Designing a minibinder against an actinomycete MerR protein

The starting design is a helical minibinder of 84 residues that has no reliably predicted position on its target, a MerR regulatory protein from Actinomycetes. Every structure and outcome here is computed, so the rankings reflect predicted interfaces and not measured affinities.

Target sequence: MTERTRGVFAISVAADMVAMQIQNLRVYERRGLVDPDRTAGGTRLYSPADIDRLHRIRDLLAAGLNLAGIAEVLRLEDRVRRLEGEVERLRGRRTP

Starting design: SEERRRLNIAAYDLLVEEFKKAGDIVTKEQTTAAFKKAIATFNHPALAGLLDQGLAYFEVTDEDKKGYITFEEAKSVAKSALNL

Backbone model:
């Protein structure tokens, strides 16, 4: 677990950071758009990467997408990021 | 767009008027009926997903699964569902 993916922010702090209501964050979690960590007591903790994702959701909402469309965009963006990482890995193997 | 925003505001106003008919609390059934009325009234593709999104916000707001929320909570649900 990297520092960027470690949960640090409670839901109220995360909501304030992205200028969203707590209920919005809960819907995004239920829809699988964000997956915060949980403490042993069940408290949600959002990571810096989760905050970046919430900002992305806000940008896509402002562009006029509904949550279903946002889910597809995020899925595709995640896939592109993984493929770009694989390309870089393969280029590194072929360079020396 | 400005046109999409005007549509969403009009839908919100209709939803609030429907919620007023329910009184101080709004049941899940009343919320459902209001969303369906908004969809039917405006008949616009941009509102096709309104019911599913609205009920998602209702469910997280109704944490104890009582089957109802307050009038103020219903307005917040509608605002969230319409991204206002």
């Amino acid at each position: 677990m990297t520092e960027r993916t470690r949960g640090v922010f409670a839901i109220s702090v995360a909501a304030d950071m992205v200028a969203m209501q707590i209920q919005n964050l809960r819907v995004y979690e239920r829809r699988g758009l964000v997956d915060p960590d949980r403490t042993a007591g069940g408290t949600r903790l959002y990571s810096p990467a989760d905050i970046d994702r919430l900002h992305r959701i806000r940008d896509l909402l402002a562009a006029g997408l509904n949550l279903a469309g946002i889910a597809e965009v995020l899925r595709l963006e995640d896939r592109v990021r993984r493929l770009e990482g694989e390309v870089e890995r393969l280029r590194g193997r072929r360079t020396p | 767009s400005e046109e999409r925003r005007r549509l969403n505001i009009a839908a919100y106003d209709l939803l609030v008027e429907e919620f007023k008919k329910a009184g101080d609390i709004v049941t899940k059934e009343q919320t459902t009926a209001a969303f369906k009325k908004a969809i039917a009234t405006f008949n616009h593709p941009a509102l096709a997903g309104l019911l599913d999104q609205g009920l998602a916000y209702f469910e997280v707001t109704d944490e104890d699964k009582k089957g109802y929320i307050t009038f103020e909570e219903a307005k917040s649900v509608a605002k969230s569902a319409l991204n206002l």

Each trial mutates the best binder so far, the incumbent, and is compared with it.

Trial 1 combines Y57F in helix 3 with S80N in helix 4, and the ranking is essentially unchanged. Removing the ring's hydroxyl and swapping serine for an amide still leaves the binder without a convincing placement. The starting design remains the incumbent.

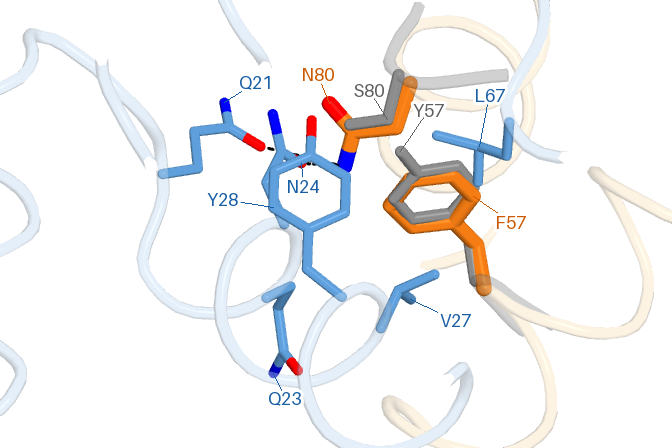
Y57F and S80N, with old side chains in gray, new ones in orange, and target residues including Q21, Q23, N24 and V27 in blue. Here and below, any dashes link polar atoms that lie close in one sampled model; the description keeps to bonds found in a majority of the models.

Trial 2, Y57L, ranks higher. The binder now takes up a defined position, with its L57 against target Q23, N24 and V27. Leucine is hydrophobic but smaller than an aromatic ring, and probably fits this stretch of target helix more easily. This variant becomes the incumbent.

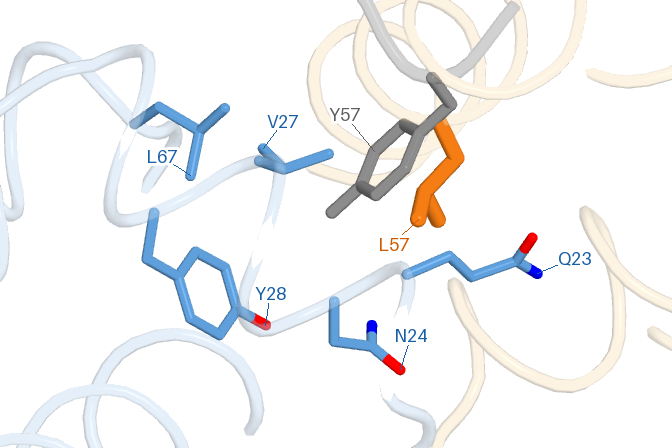
Y57L with target Q23, N24, V27, Y28 and L67.

In trial 3, L57A, computed binding drops sharply. Leucine's packing against target Q23, N24 and V27 gives way to an uncertain placement. A lone methyl group presumably cannot reach across that patch, and the incumbent keeps its leucine.

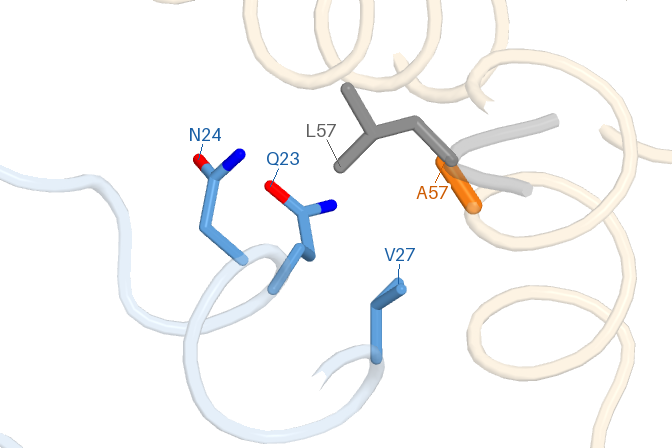
L57A with target Q23, N24 and V27.

Trial 4 pairs the loop mutations E63I and N83F and is predicted to be very damaging. In the incumbent, binder E63 forms a salt bridge with target R26, and binder N83 rests against target R58. The variant has no dependable pose and is dropped. Either the lost charge or the added ring could be responsible.

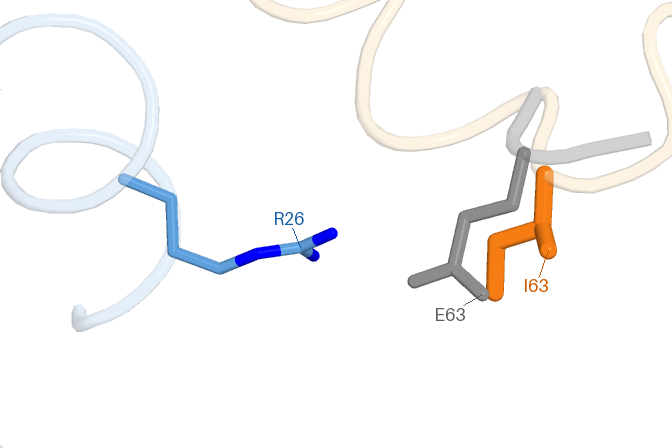
E63I with target R26, the variant superimposed on the earlier design's pose.

Trial 5, L57T, gives a poorer predicted binder. Where leucine covers target Q23, N24 and V27, threonine leaves the docking unresolved. Being shorter and partly polar, it likely offers too little nonpolar surface, so binder L57 stays.

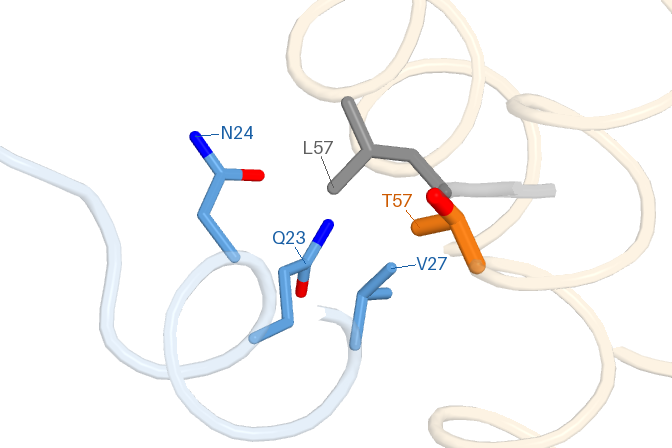
L57T with target Q23, N24 and V27.

Trial 6, L57E with S80A, ranks far lower. One mutation puts a charge where leucine meets target V27. The other removes the hydroxyl of binder S80, a residue that lies against target Q21 and hydrogen bonds to target Q23 and N24. No clear pose survives, and either change could contribute. Neither is kept.

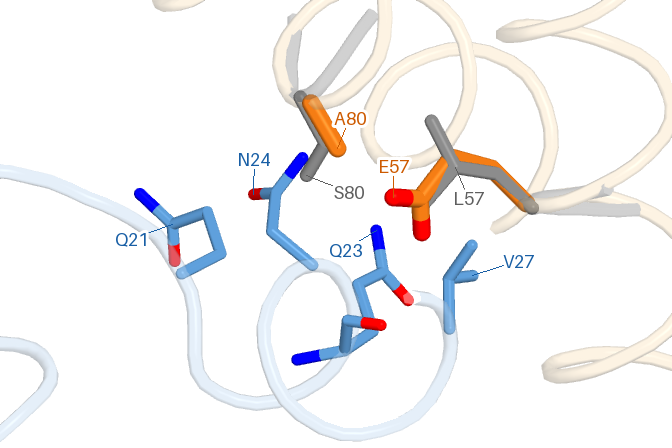
L57E and S80A with target Q21, Q23, N24 and V27, the variant superimposed on the earlier design's pose.

With trial 7, V77I in helix 4, computed binding goes up. Both valine and the larger isoleucine only graze target Q23, and binder L57 loses its packing against target N24, so the contacts do not explain the gain. The incumbent now carries I77 as well as L57.

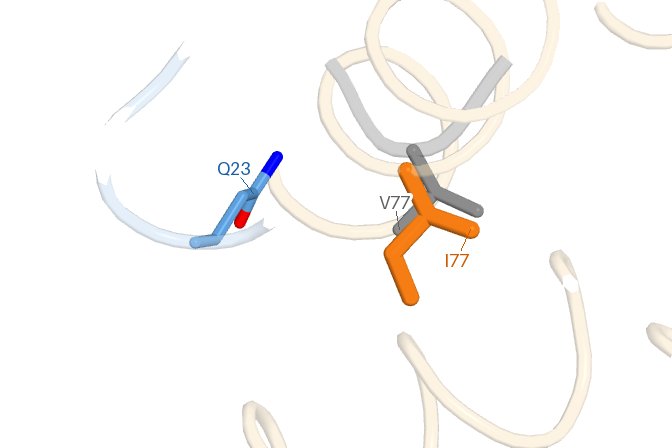
V77I with target Q23.

Trial 8, E59R in helix 3, makes predicted binding much weaker. The incumbent's glutamate forms a salt bridge with target R31, whereas the arginine variant cannot be placed with confidence. Repulsion from target R30 and R31 is a plausible cause. The mutation is discarded.

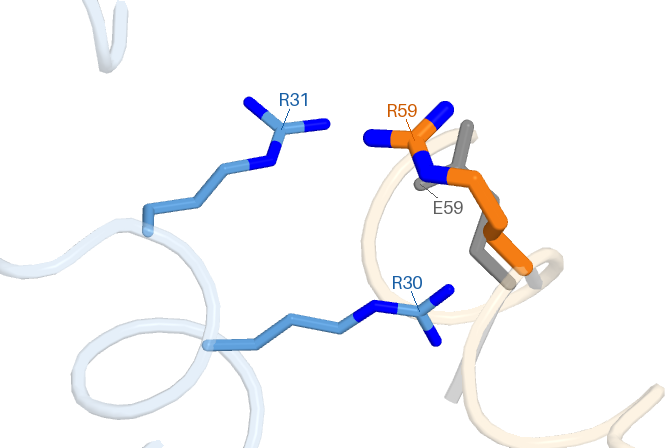
E59R with target R30 and R31, the variant superimposed on the earlier design's pose.

Trial 9, E59D, ranks lower. Aspartate keeps the negative charge but is a methylene shorter, and the salt bridge to target R31 is replaced by a glancing contact with target R30. Reach may matter in this background, and the incumbent retains E59.

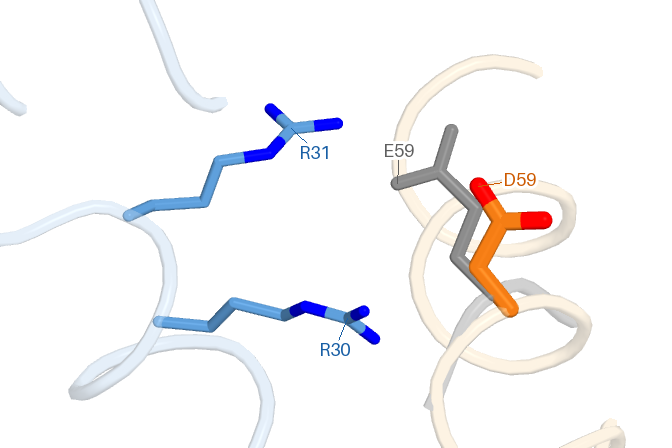
E59D with target R30 and R31.

Trial 10, the loop mutation D64E, is predicted to be tolerated, with no real change in rank. Neither acid makes lasting contact with the target, which is probably why the extra length matters little. The incumbent stands.

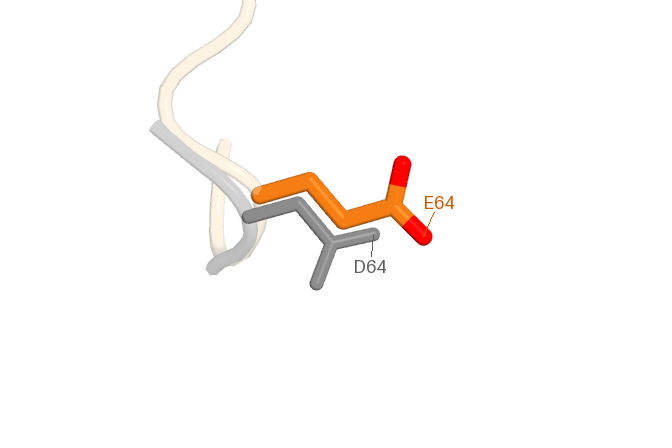
D64E, with no target residue near enough to draw.

Trial 11 combines A38V in helix 2 with Q53F in helix 3, and predicted binding is much stronger. Binder position 38 has no persistent target contact before or after. At binder position 53, glutamine lies against target L61 alone, while phenylalanine reaches target V27, Y28, L61 and L67. Binder S80 also gains a hydrogen bond to target N24. Covering that hydrophobic patch with a ring is an appealing explanation, although this trial cannot separate the two mutations. Both pass into the incumbent.

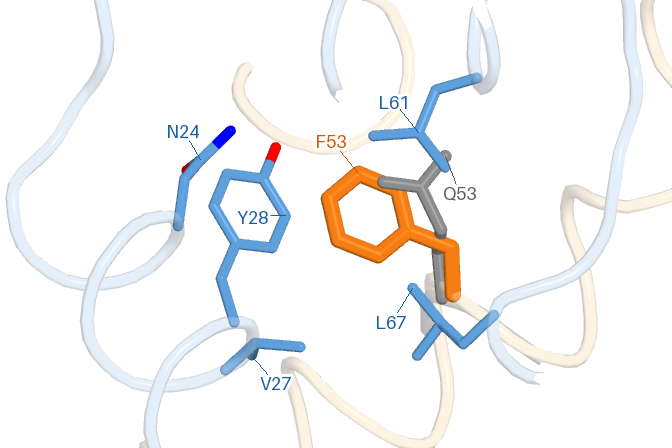
Q53F with target N24, V27, Y28, L61 and L67.

Trial 12 applies E59D to this new incumbent, and computed binding goes down. Here glutamate only brushes target R30 and R31, and aspartate brushes just R30. With no salt bridge to lose, the contacts say little about why the rank falls. Glutamate stays.

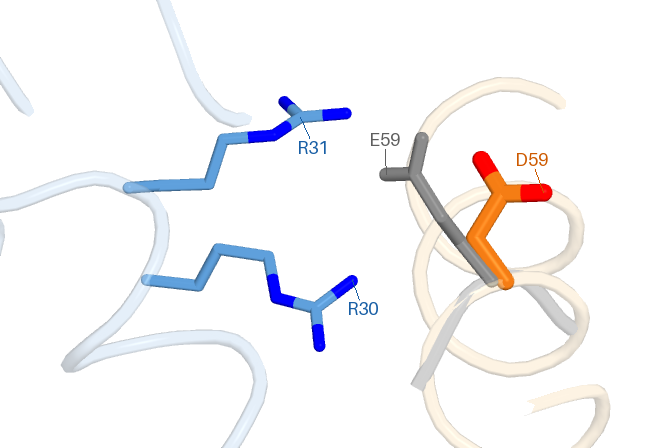
E59D beside target R30 and R31.

Trial 13, Y12K in helix 1 with L47F in a loop, is predicted to be advantageous. Neither position holds a steady contact with the target in either design, so the contacts leave the gain unexplained. An indirect effect on the binder's fold is possible, but neither mutation can be credited alone. Both are carried forward.

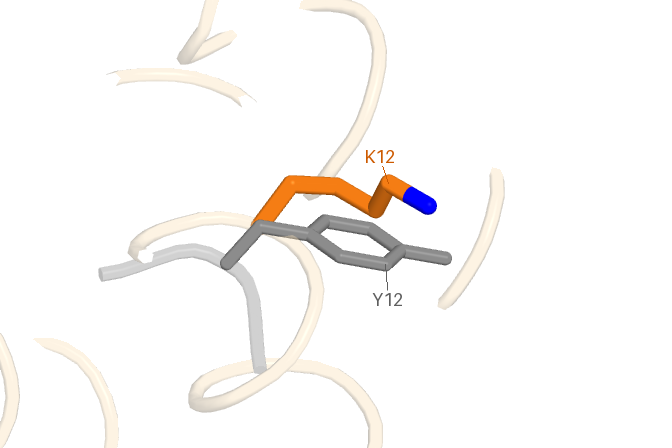
Y12K, with no target residue near enough to draw.

Trial 14, V60Q in helix 3, yields a poorer predicted binder. Valine sits against target V27, while glutamine lies along target R26 and V27 and hydrogen bonds to the backbone of target Q23 and V27. Elsewhere, binder F53 picks up target N24 and binder S80 packs against target Q21. However, binder A56 loses target V27, and binder S76 loses its hydrogen bonds to target Q21. The longer polar side chain seems to shift the interface at a cost that its new bonds do not repay. The incumbent keeps V60.

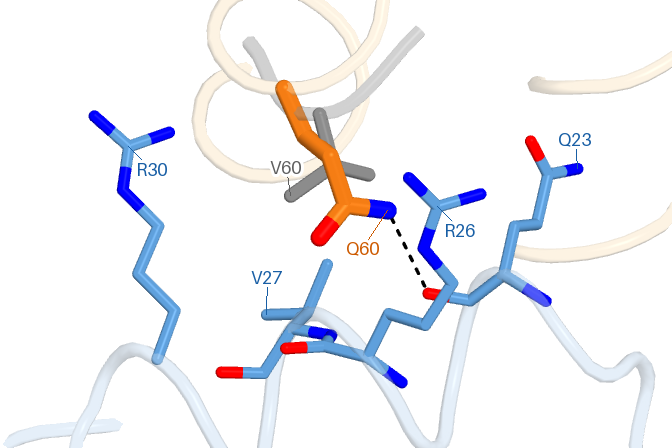
V60Q with target Q23, R26, V27 and R30.

Trial 15 repeats E59D and ranks about level with the incumbent. Glutamate's salt bridge to target R31, present in this background, again gives way to a light touch on target R30. Since the same exchange accompanies a lower rank in trial 9, the bridge alone cannot account for the results at this position. The incumbent is unchanged.

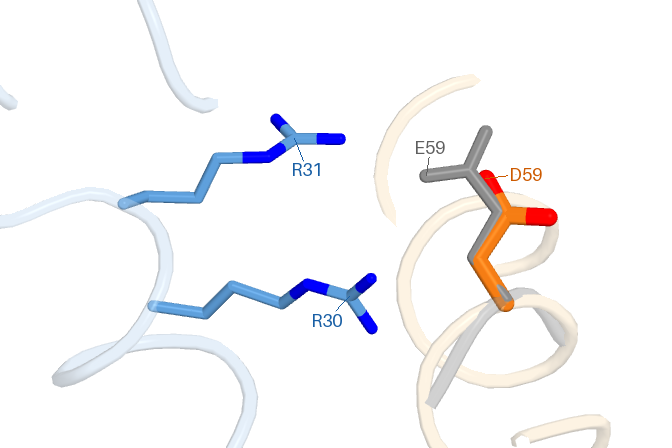
E59D alongside target R30 and R31.

In trial 16, the reversion F53Q, predicted binding is weaker. Glutamine keeps target L61 but gives up target V27, Y28 and L67. Binder S76 and S80 lose hydrogen bonds to target Q21, while binder E59 gains packing against target R30. This isolates a contribution from the phenylalanine, which may both cover the patch and steady the polar contacts, though it does not show that the ring supplies the whole gain in trial 11. Binder F53 is retained.

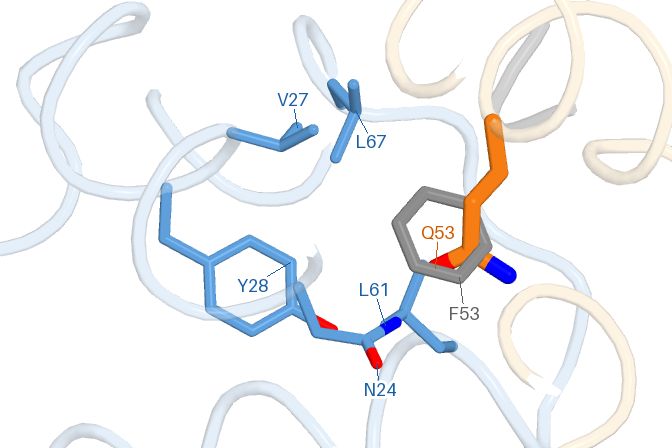
F53Q with target N24, V27, Y28, L61 and L67.

The best design overall is the incumbent from trial 13. It carries Y12K, A38V, L47F, Q53F, Y57L and V77I, ranks far higher than the start, and has a confidently predicted interface.

Final design: SEERRRLNIAAKDLLVEEFKKAGDIVTKEQTTAAFKKVIATFNHPAFAGLLDFGLALFEVTDEDKKGYITFEEAKSIAKSALNL

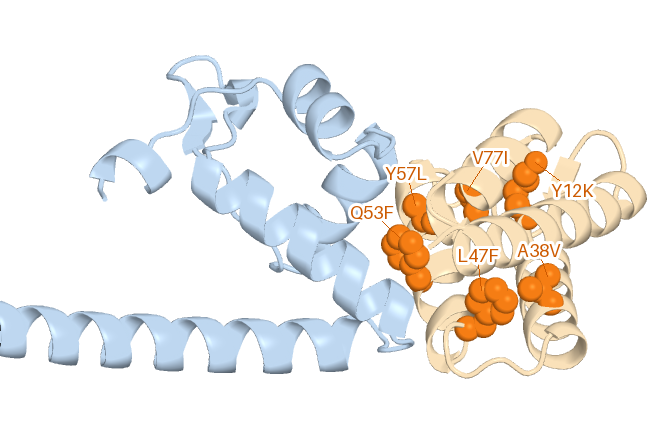
The final complex, with the target in pale blue, the binder in pale orange, and side chains that differ from the start as orange spheres.

For this target, the predictions favor a hydrophobic face on binder helix 3, centred on target V27. That means phenylalanine at binder position 53 to span target V27, Y28, L61 and L67, leucine at binder position 57 against target Q23 and V27, and the binder's compact A56 and V60 alongside.

Polar contacts surround this face. Binder S76 and S80 hydrogen bond to target Q21 and Q23, with S80 also reaching target N24, which suggests that small hydroxyl side chains suit these sites, although neither is tested alone. Binder R4, G49 and D52 bond to the backbone of target A62, G64 and L67 respectively, and binder N83 rests on target R58. Opposite target R31, binder position 59 favors an acid, with glutamate the safer choice. Isoleucine is preferred to valine at binder position 77, for unclear reasons.

The predictions argue against arginine at binder position 59, glutamine at 53 or 60, and small or polar replacements for the leucine at 57, where the aromatic variants also fail to give a settled pose.